User: A glutamate on a strand of my target offers a binder both its backbone and its charged side chain. The target is the Hypervirulence associated protein TUDOR domain-containing protein from Microvirga, possibly just one domain.

Target: MTTHAFKIGQHVQAKETPLCNMPHGTFSIVNLLPSAADGVPLYHIRRIPDGDERIVRQYEIEVARGGSGDEFGRDERMH

Starting minibinder: HNKKLKKLSKAEQRRFDANLLRIIGQFAEAIAGQPDAPPPEAFLALIRQRPRRASRRVLRRLERIVERYGARNNPILREILRAVREALN

Predicted structure:
Amino acid sequence: MTTHAFKIGQHVQAKETPLCNMPHGTFSIVNLLPSAADGVPLYHIRRIPDGDERIVRQYEIEVARGGSGDEFGRDERMH
Amino acid sequence: HNKKLKKLSKAEQRRFDANLLRIIGQFAEAIAGQPDAPPPEAFLALIRQRPRRASRRVLRRLERIVERYGARNNPILREILRAVREALN
């Protein structure tokens, strides 16, 4: 059972690798799509603010980083 | 003058067309072998509605792409192909 790591509305960005075909910028998850034939979760994403849309695989994106500050999660999150 | 989604400048229309071609092409490629589950209805609704506003040149390319990825054997791609063909006519 494949599990999407990101939720609708979450802000993401392209991973910082030269192999990414995505433009830089912050995207929002618009739809969770079924996994591709290789089992990798798919997402429909839309760039803020201009609205460019793409279909990406989970490994192509990461949580959007707002700056050098740590966005560490609370270690006592629900699970 | 308004800037409704249906009344785009030429540059905006090109971006809309390219975006749609990319989204449908990437999706068709991703599910061409064996879709495990249907996409959510919200996504299918977008795919059904957006071809109505695309240029005819892009619609003809989308028709070929969806057919190439096996629309005859994939019910999701068949629905997309139907929407594209309705917009062409």
């Amino acid at each position: 059972m494949t599990t999407h790591a990101f939720k609708i509305g979450q802000h993401v960005q392209a991973k910082e690798t030269p192999l990414c075909n995505m433009p830089h910028g912050t995207f929002s998850i618009v739809n969770l799509l079924p996994s591709a034939a290789d089992g990798v979760p798919l997402y429909h994403i839309r760039r803020i603010p201009d609205g460019d849309e793409r279909i990406v695989r989970q490994y192509e994106i990461e949580v959007a980083r707002g700056g050098s500050g740590d966005e560490f999660g609370r270690d006592e999150r629900m699970h | 003058h308004n800037k409704k989604l249906k009344k785009l400048s030429k540059a905006e229309q090109r971006r809309f067309d390219a975006n749609l071609l990319r989204i449908i092409g990437q999706f068709a490629e991703a599910i061409a072998g064996q879709p495990d589950a249907p996409p959510p209805e919200a996504f299918l609704a977008l795919i059904r509605q957006r071809p109505r506003r695309a240029s005819r040149r892009v619609l003809r390319r989308l028709e070929r792409i969806v057919e190439r990825y096996g629309a005859r054997n994939n019910p999701i791609l068949r629905e997309i192909l139907r929407a594209v063909r309705e917009a062409l006519n």

How do they meet?

Model: Every structure and binding effect here comes from a model that predicts and rates interfaces, not from measurement. That glutamate, target E53, forms a salt bridge with binder R50, while its backbone hydrogen-bonds to binder N19. Binder I23, Q26 and F43 gather around target I55.

User: What do the binder mutations P40R and A42G do?

Model: Loop residue P40 rests on target N31 and L33; A42, in helix 2, grazes N31. The mutant ranks better and becomes the parent. R40 hydrogen-bonds to the target's L32 backbone, which may help, though neither mutation is isolated.

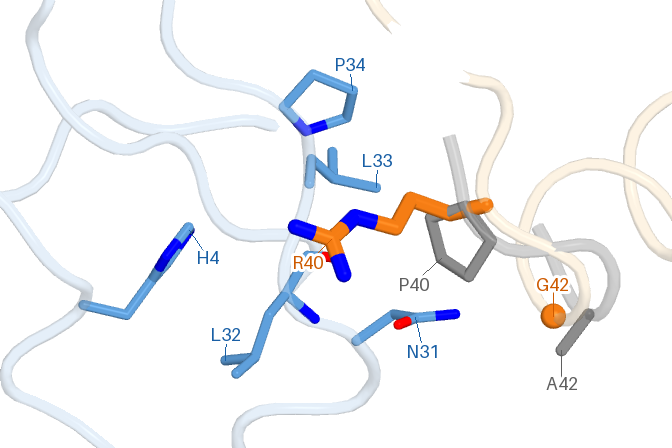
P40R and A42G near target N31, L32 and L33, with old side chains gray, new ones orange and target residues blue. The close-ups each come from a single predicted structure, whose polar contacts are dashed; the discussion ignores those that don't recur across predictions.

User: And N19Y with F27Y, both in helix 1?

Model: N19 hydrogen-bonds to the target backbone at G51 and E53, and F27 touches target L33. The predicted loss is large, with no reliable pose. Tyrosine may be too bulky at 19, but F27Y could contribute.

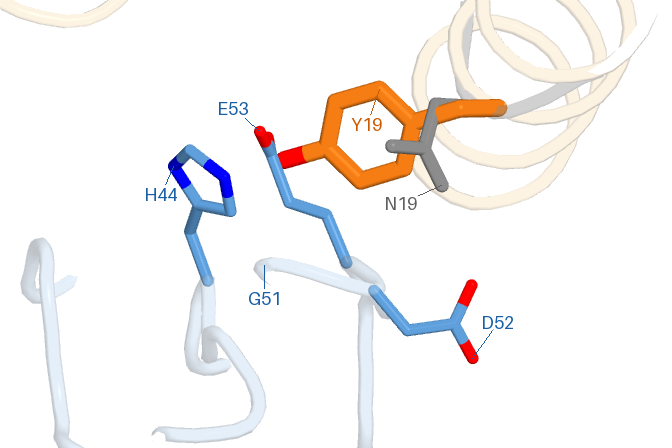
N19Y overlaid on the parent's pose, near target G51 and E53.

User: What about R22D and L46I?

Model: R22, in helix 1, pairs with target D52, bonds to E53's backbone and lies against R54. L46, in helix 2, skims target H44. This mutant ranks far worse and cannot be placed confidently. Aspartate plausibly repels target D52.

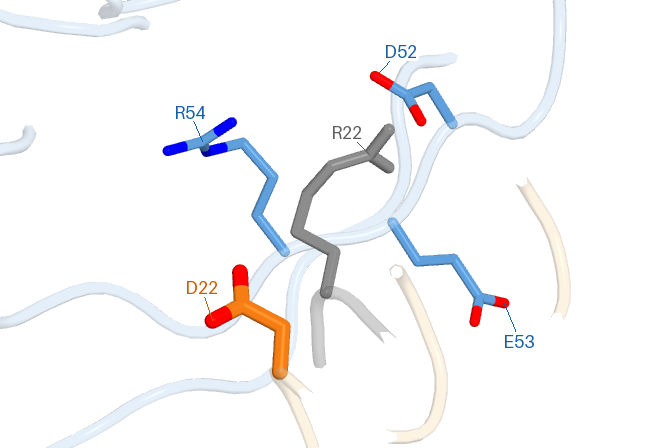
R22D beside target D52, E53 and R54.

User: How do A30L and Q34N fare?

Model: A30, in helix 1, touches target L42 and shares a backbone hydrogen bond with target A37, which loop residue Q34 also contacts. The pair is predicted to boost binding and is carried forward. L30 keeps alanine's contacts, N34 bonds to the backbone of target S35 and A36, and binder I31 now meets target P34. Either fuller packing or the new bonds could explain it.

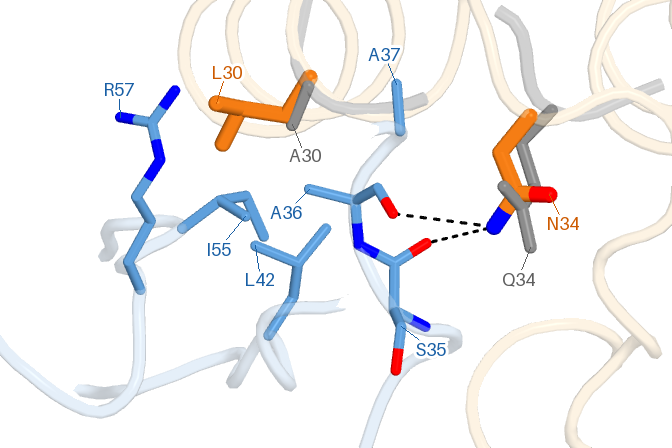
A30L and Q34N with target S35, A36, A37 and L42.

User: Suppose N19Y comes with I23M?

Model: N19 bonds to target G51 and E53; I23, a helical turn away, nestles against target H44, E53, R54 and I55. The mutant scores far below the parent, without a dependable pose. Suspicion falls on tyrosine again, though methionine is not cleared.

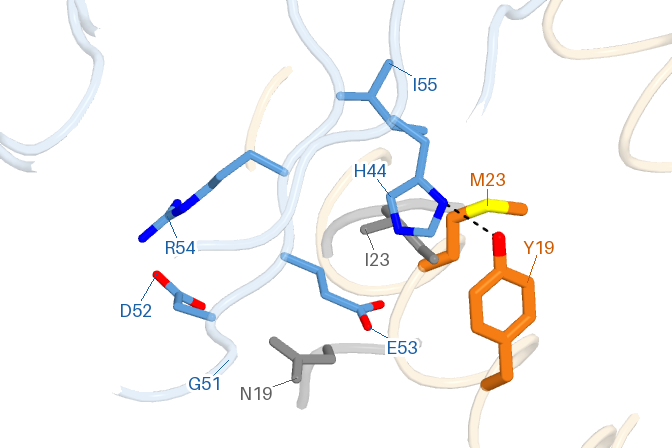
I23M and N19Y near target H44, G51, E53 and I55.

User: What happens with Q26M and N34W?

Model: Q26, in helix 1, bonds to the target backbone at I55, as N34 does at S35 and A36. The mutant underperforms badly in silico. Both replacements still touch the target but lose those bonds, suggesting that nonpolar contact is a poor substitute.

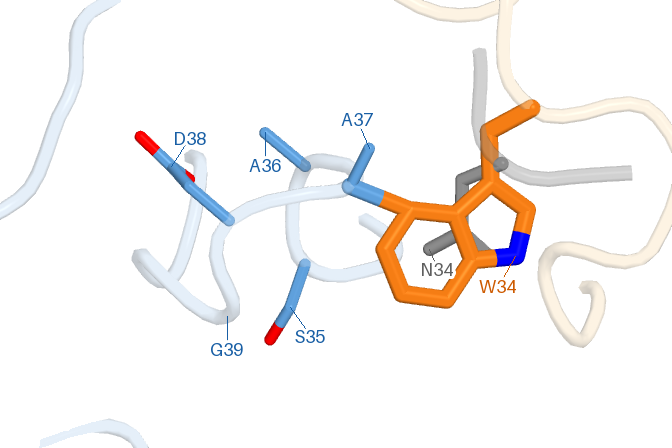
N34W beside target S35, A36 and A37.

User: And I23F plus A37T?

Model: I23 sits against target H44 and I55, and the binder's loop residue A37 touches target P34. The result is a large predicted loss and no trustworthy pose. A rigid ring may not fit at 23, though threonine's share is unknown.

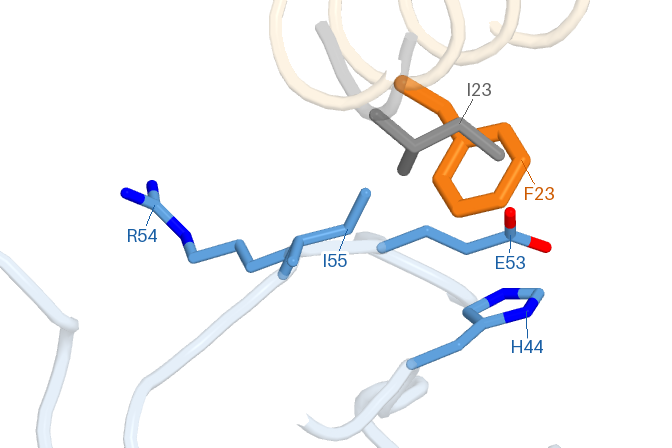
I23F among target H44, E53, R54 and I55.

User: What of N19K with N34F?

Model: Both asparagines hydrogen-bond to target backbone, N19 along the strand and N34 at the loop. This mutant ranks far worse, its placement uncertain. Probably neither long lysine nor nonpolar phenylalanine can mimic a short amide.

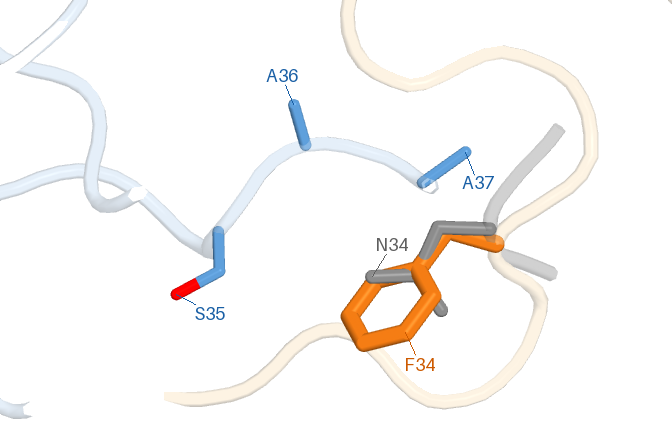
N34F near target S35, A36 and A37.

User: What does S55R do alone?

Model: S55 lies in a loop without steady target contact. The mutation is predicted to diminish binding greatly, and no convincing pose emerges. The contacts do not explain why.

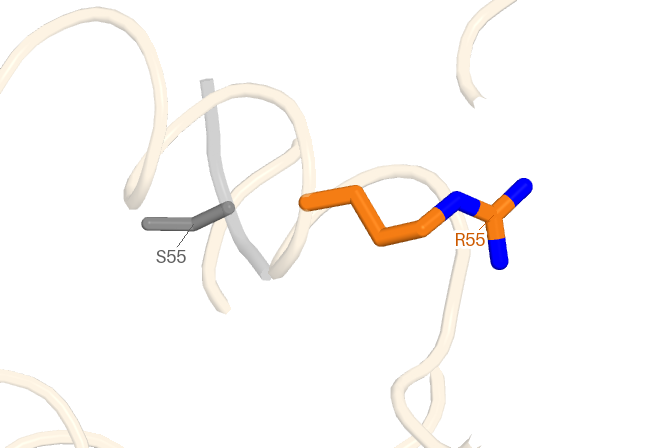
S55R overlaid on the parent's pose, with no target residue close enough to draw.

User: And R22Y?

Model: R22 bonds to target D52 and E53's backbone, despite the positive target R54 nearby. The mutant scores below the parent. Y22 still leans on R54 but makes neither bond, and a new salt bridge from binder R15 to target D52 apparently cannot compensate.

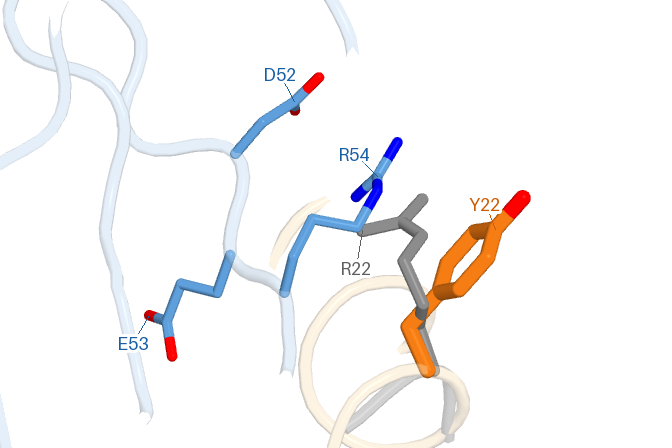
R22Y beside target D52, E53 and R54.

User: How about I23Y and I76L?

Model: I23 contacts target H44 and E53 through I55, while I76, in helix 4, brushes target P34. The mutant ranks far worse, with no credible pose. As with phenylalanine, crowding at 23 seems likely, though neither ring is tested alone.

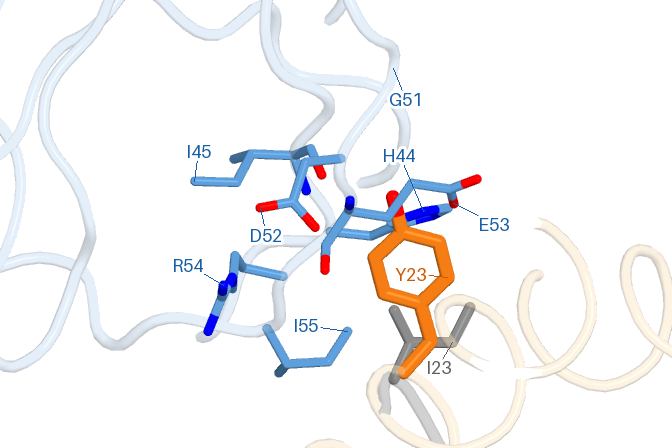
I23Y overlaid on the parent's pose, near target H44, E53 and I55.

User: What follows from F27M with R40E?

Model: F27 and R40 both touch target L33 and P34; R40 also contacts target L32 and bonds to H4. The predicted loss is large. M27 retains only P34, and E40 only L32, so uncovering the target's hydrophobic L33 may be the cost.

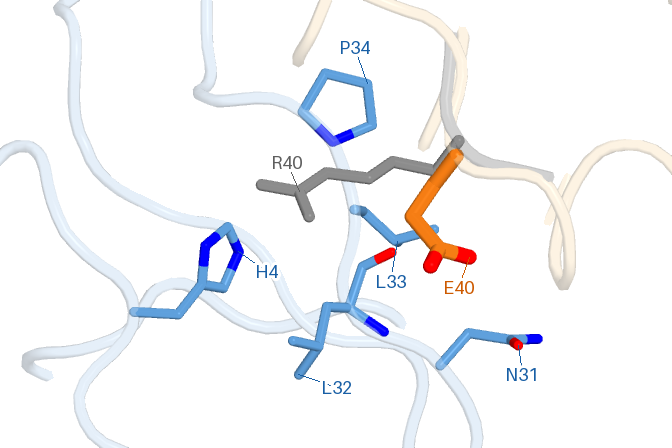
R40E with target H4, L32, L33 and P34.

User: And N19H with G42S?

Model: N19 bonds to target G51 and E53, whereas G42 hardly reaches target N31. The mutant underperforms severely in silico. H19 touches E53 without those bonds, while S42 remains marginal, making position 19 the likelier cause.

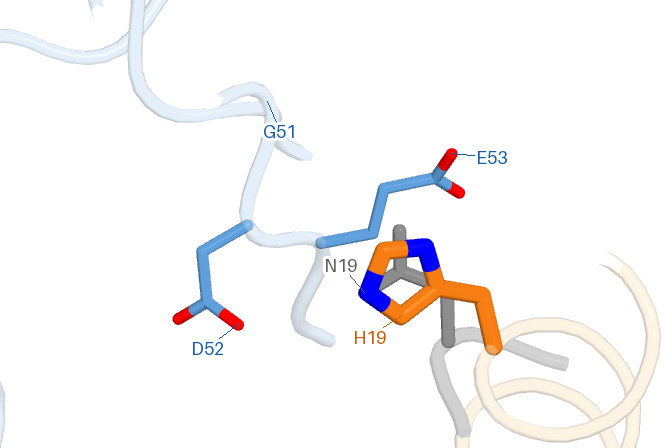
N19H beside target G51, D52 and E53.

User: What if R40P restores the original proline?

Model: R40 bonds to target H4 and lies along L32, L33 and P34. The reversal brings a predicted gain and becomes the parent. P40 covers target L33 and P34, binder P38 meets P34 too, and binder F43 regains target H44. Proline may steady the loop. The earlier gain might therefore have come from A42G, although the surrounding sequence has since changed.

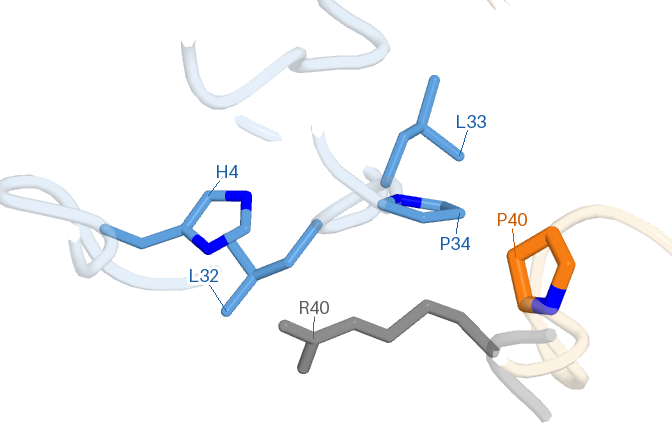
R40P near target H4, L32, L33 and P34.

User: How does K10R compare?

Model: K10, in helix 1, has no lasting target contact. The mutant ranks about level with the parent, which stays. Arginine also finds no steady partner, probably explaining the tie.

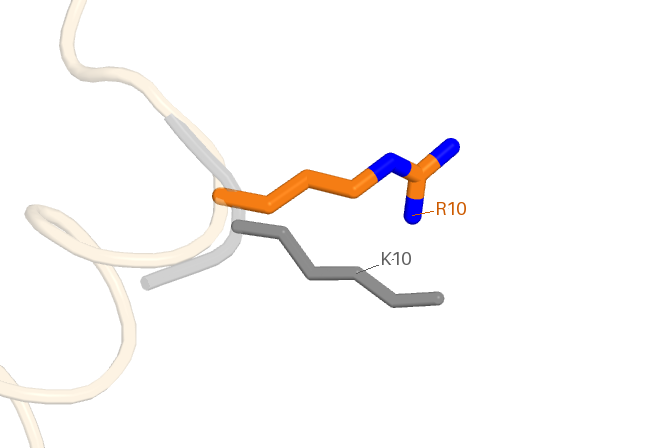
K10R, with no target residue close enough to draw.

User: And I31M with P38K?

Model: I31 in helix 1 and P38 in the following loop both press on target P34. The pair is predicted to diminish binding. M31 loses steady contact, K38 only grazes P34, and binder F27 loses target L33, P34 and L42. Despite new contacts elsewhere, the hydrophobic cluster seems to loosen.

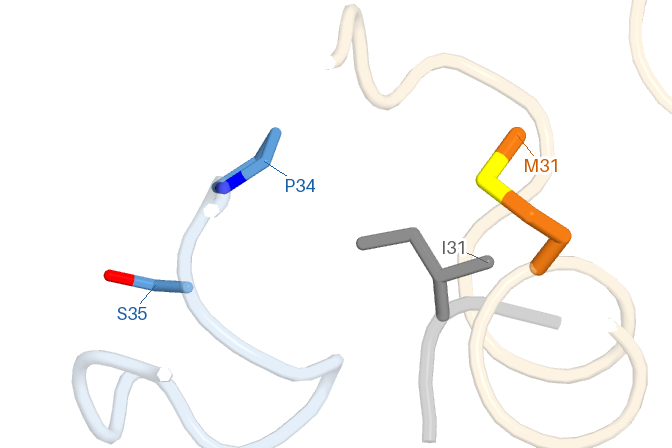
I31M near target P34 and S35.

User: What about R52P and N74H?

Model: Neither R52, in helix 2, nor loop residue N74 steadily touches the target. The mutant scores far below the parent and lacks a reliable pose. Contacts offer no explanation, though proline could disrupt the helix.

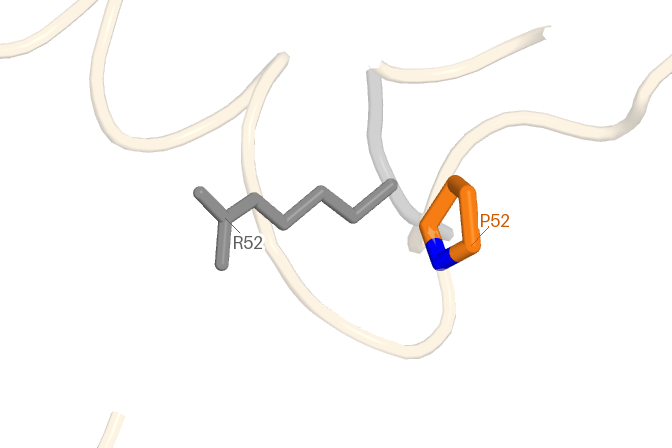
R52P overlaid on the parent's pose, with no target residue close enough to draw.

User: And P40F?

Model: P40 rests on target L33 and P34. The mutation gives a large predicted loss. F40 adds contact with target L32, but binder F27 loses target L42, and binder F43 loses its backbone bond to target N31. The larger, less constrained residue may displace its neighbors.

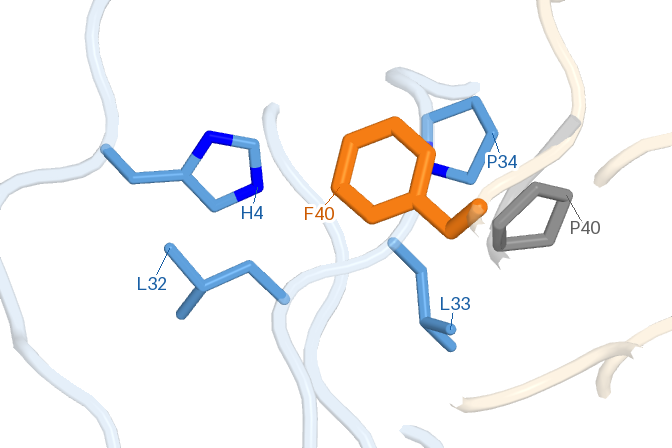
P40F beside target L32, L33 and P34.

User: Which design is best overall?

Model: The parent produced by R40P, which differs from the start by A30L, Q34N and A42G. It ranks far better than the start, with a confidently predicted interface.

Its sequence: HNKKLKKLSKAEQRRFDANLLRIIGQFAELIAGNPDAPPPEGFLALIRQRPRRASRRVLRRLERIVERYGARNNPILREILRAVREALN

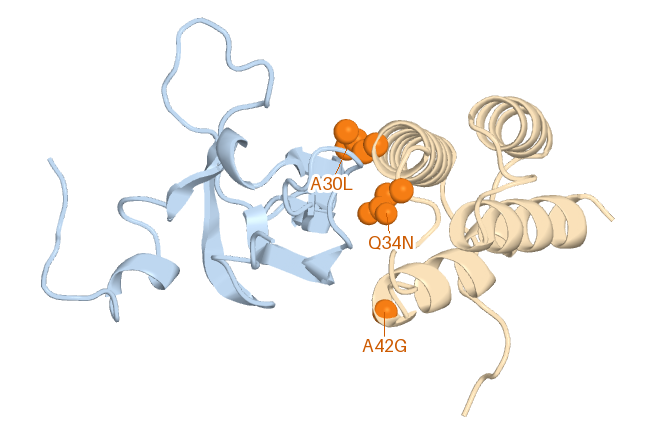
The final complex, with the target pale blue, the binder pale orange and side chains that differ from the start as orange spheres.

User: What does this target want from a binder?

Model: The predictions favor amide side chains that hydrogen-bond to exposed target backbone: binder N19 to G51 and E53, Q26 to I55, and N34 to S35. The best design also sets binder arginines R22 and R50 against the target's acidic D52 and E53.

They also favor closely fitted hydrophobic groups: binder I23 and F43 over target H44 and I55, binder L30 on target L42, and binder F27, I31, P38 and P40 around target P34.

They disfavor larger residues at binder 19, aromatics at 22, 23, 34 or 40, acids at 22 or 40, and, away from the interface, proline at 52 or arginine at 55. Among these, only R22Y, P40F and S55R are tested alone, so the other warnings are less certain.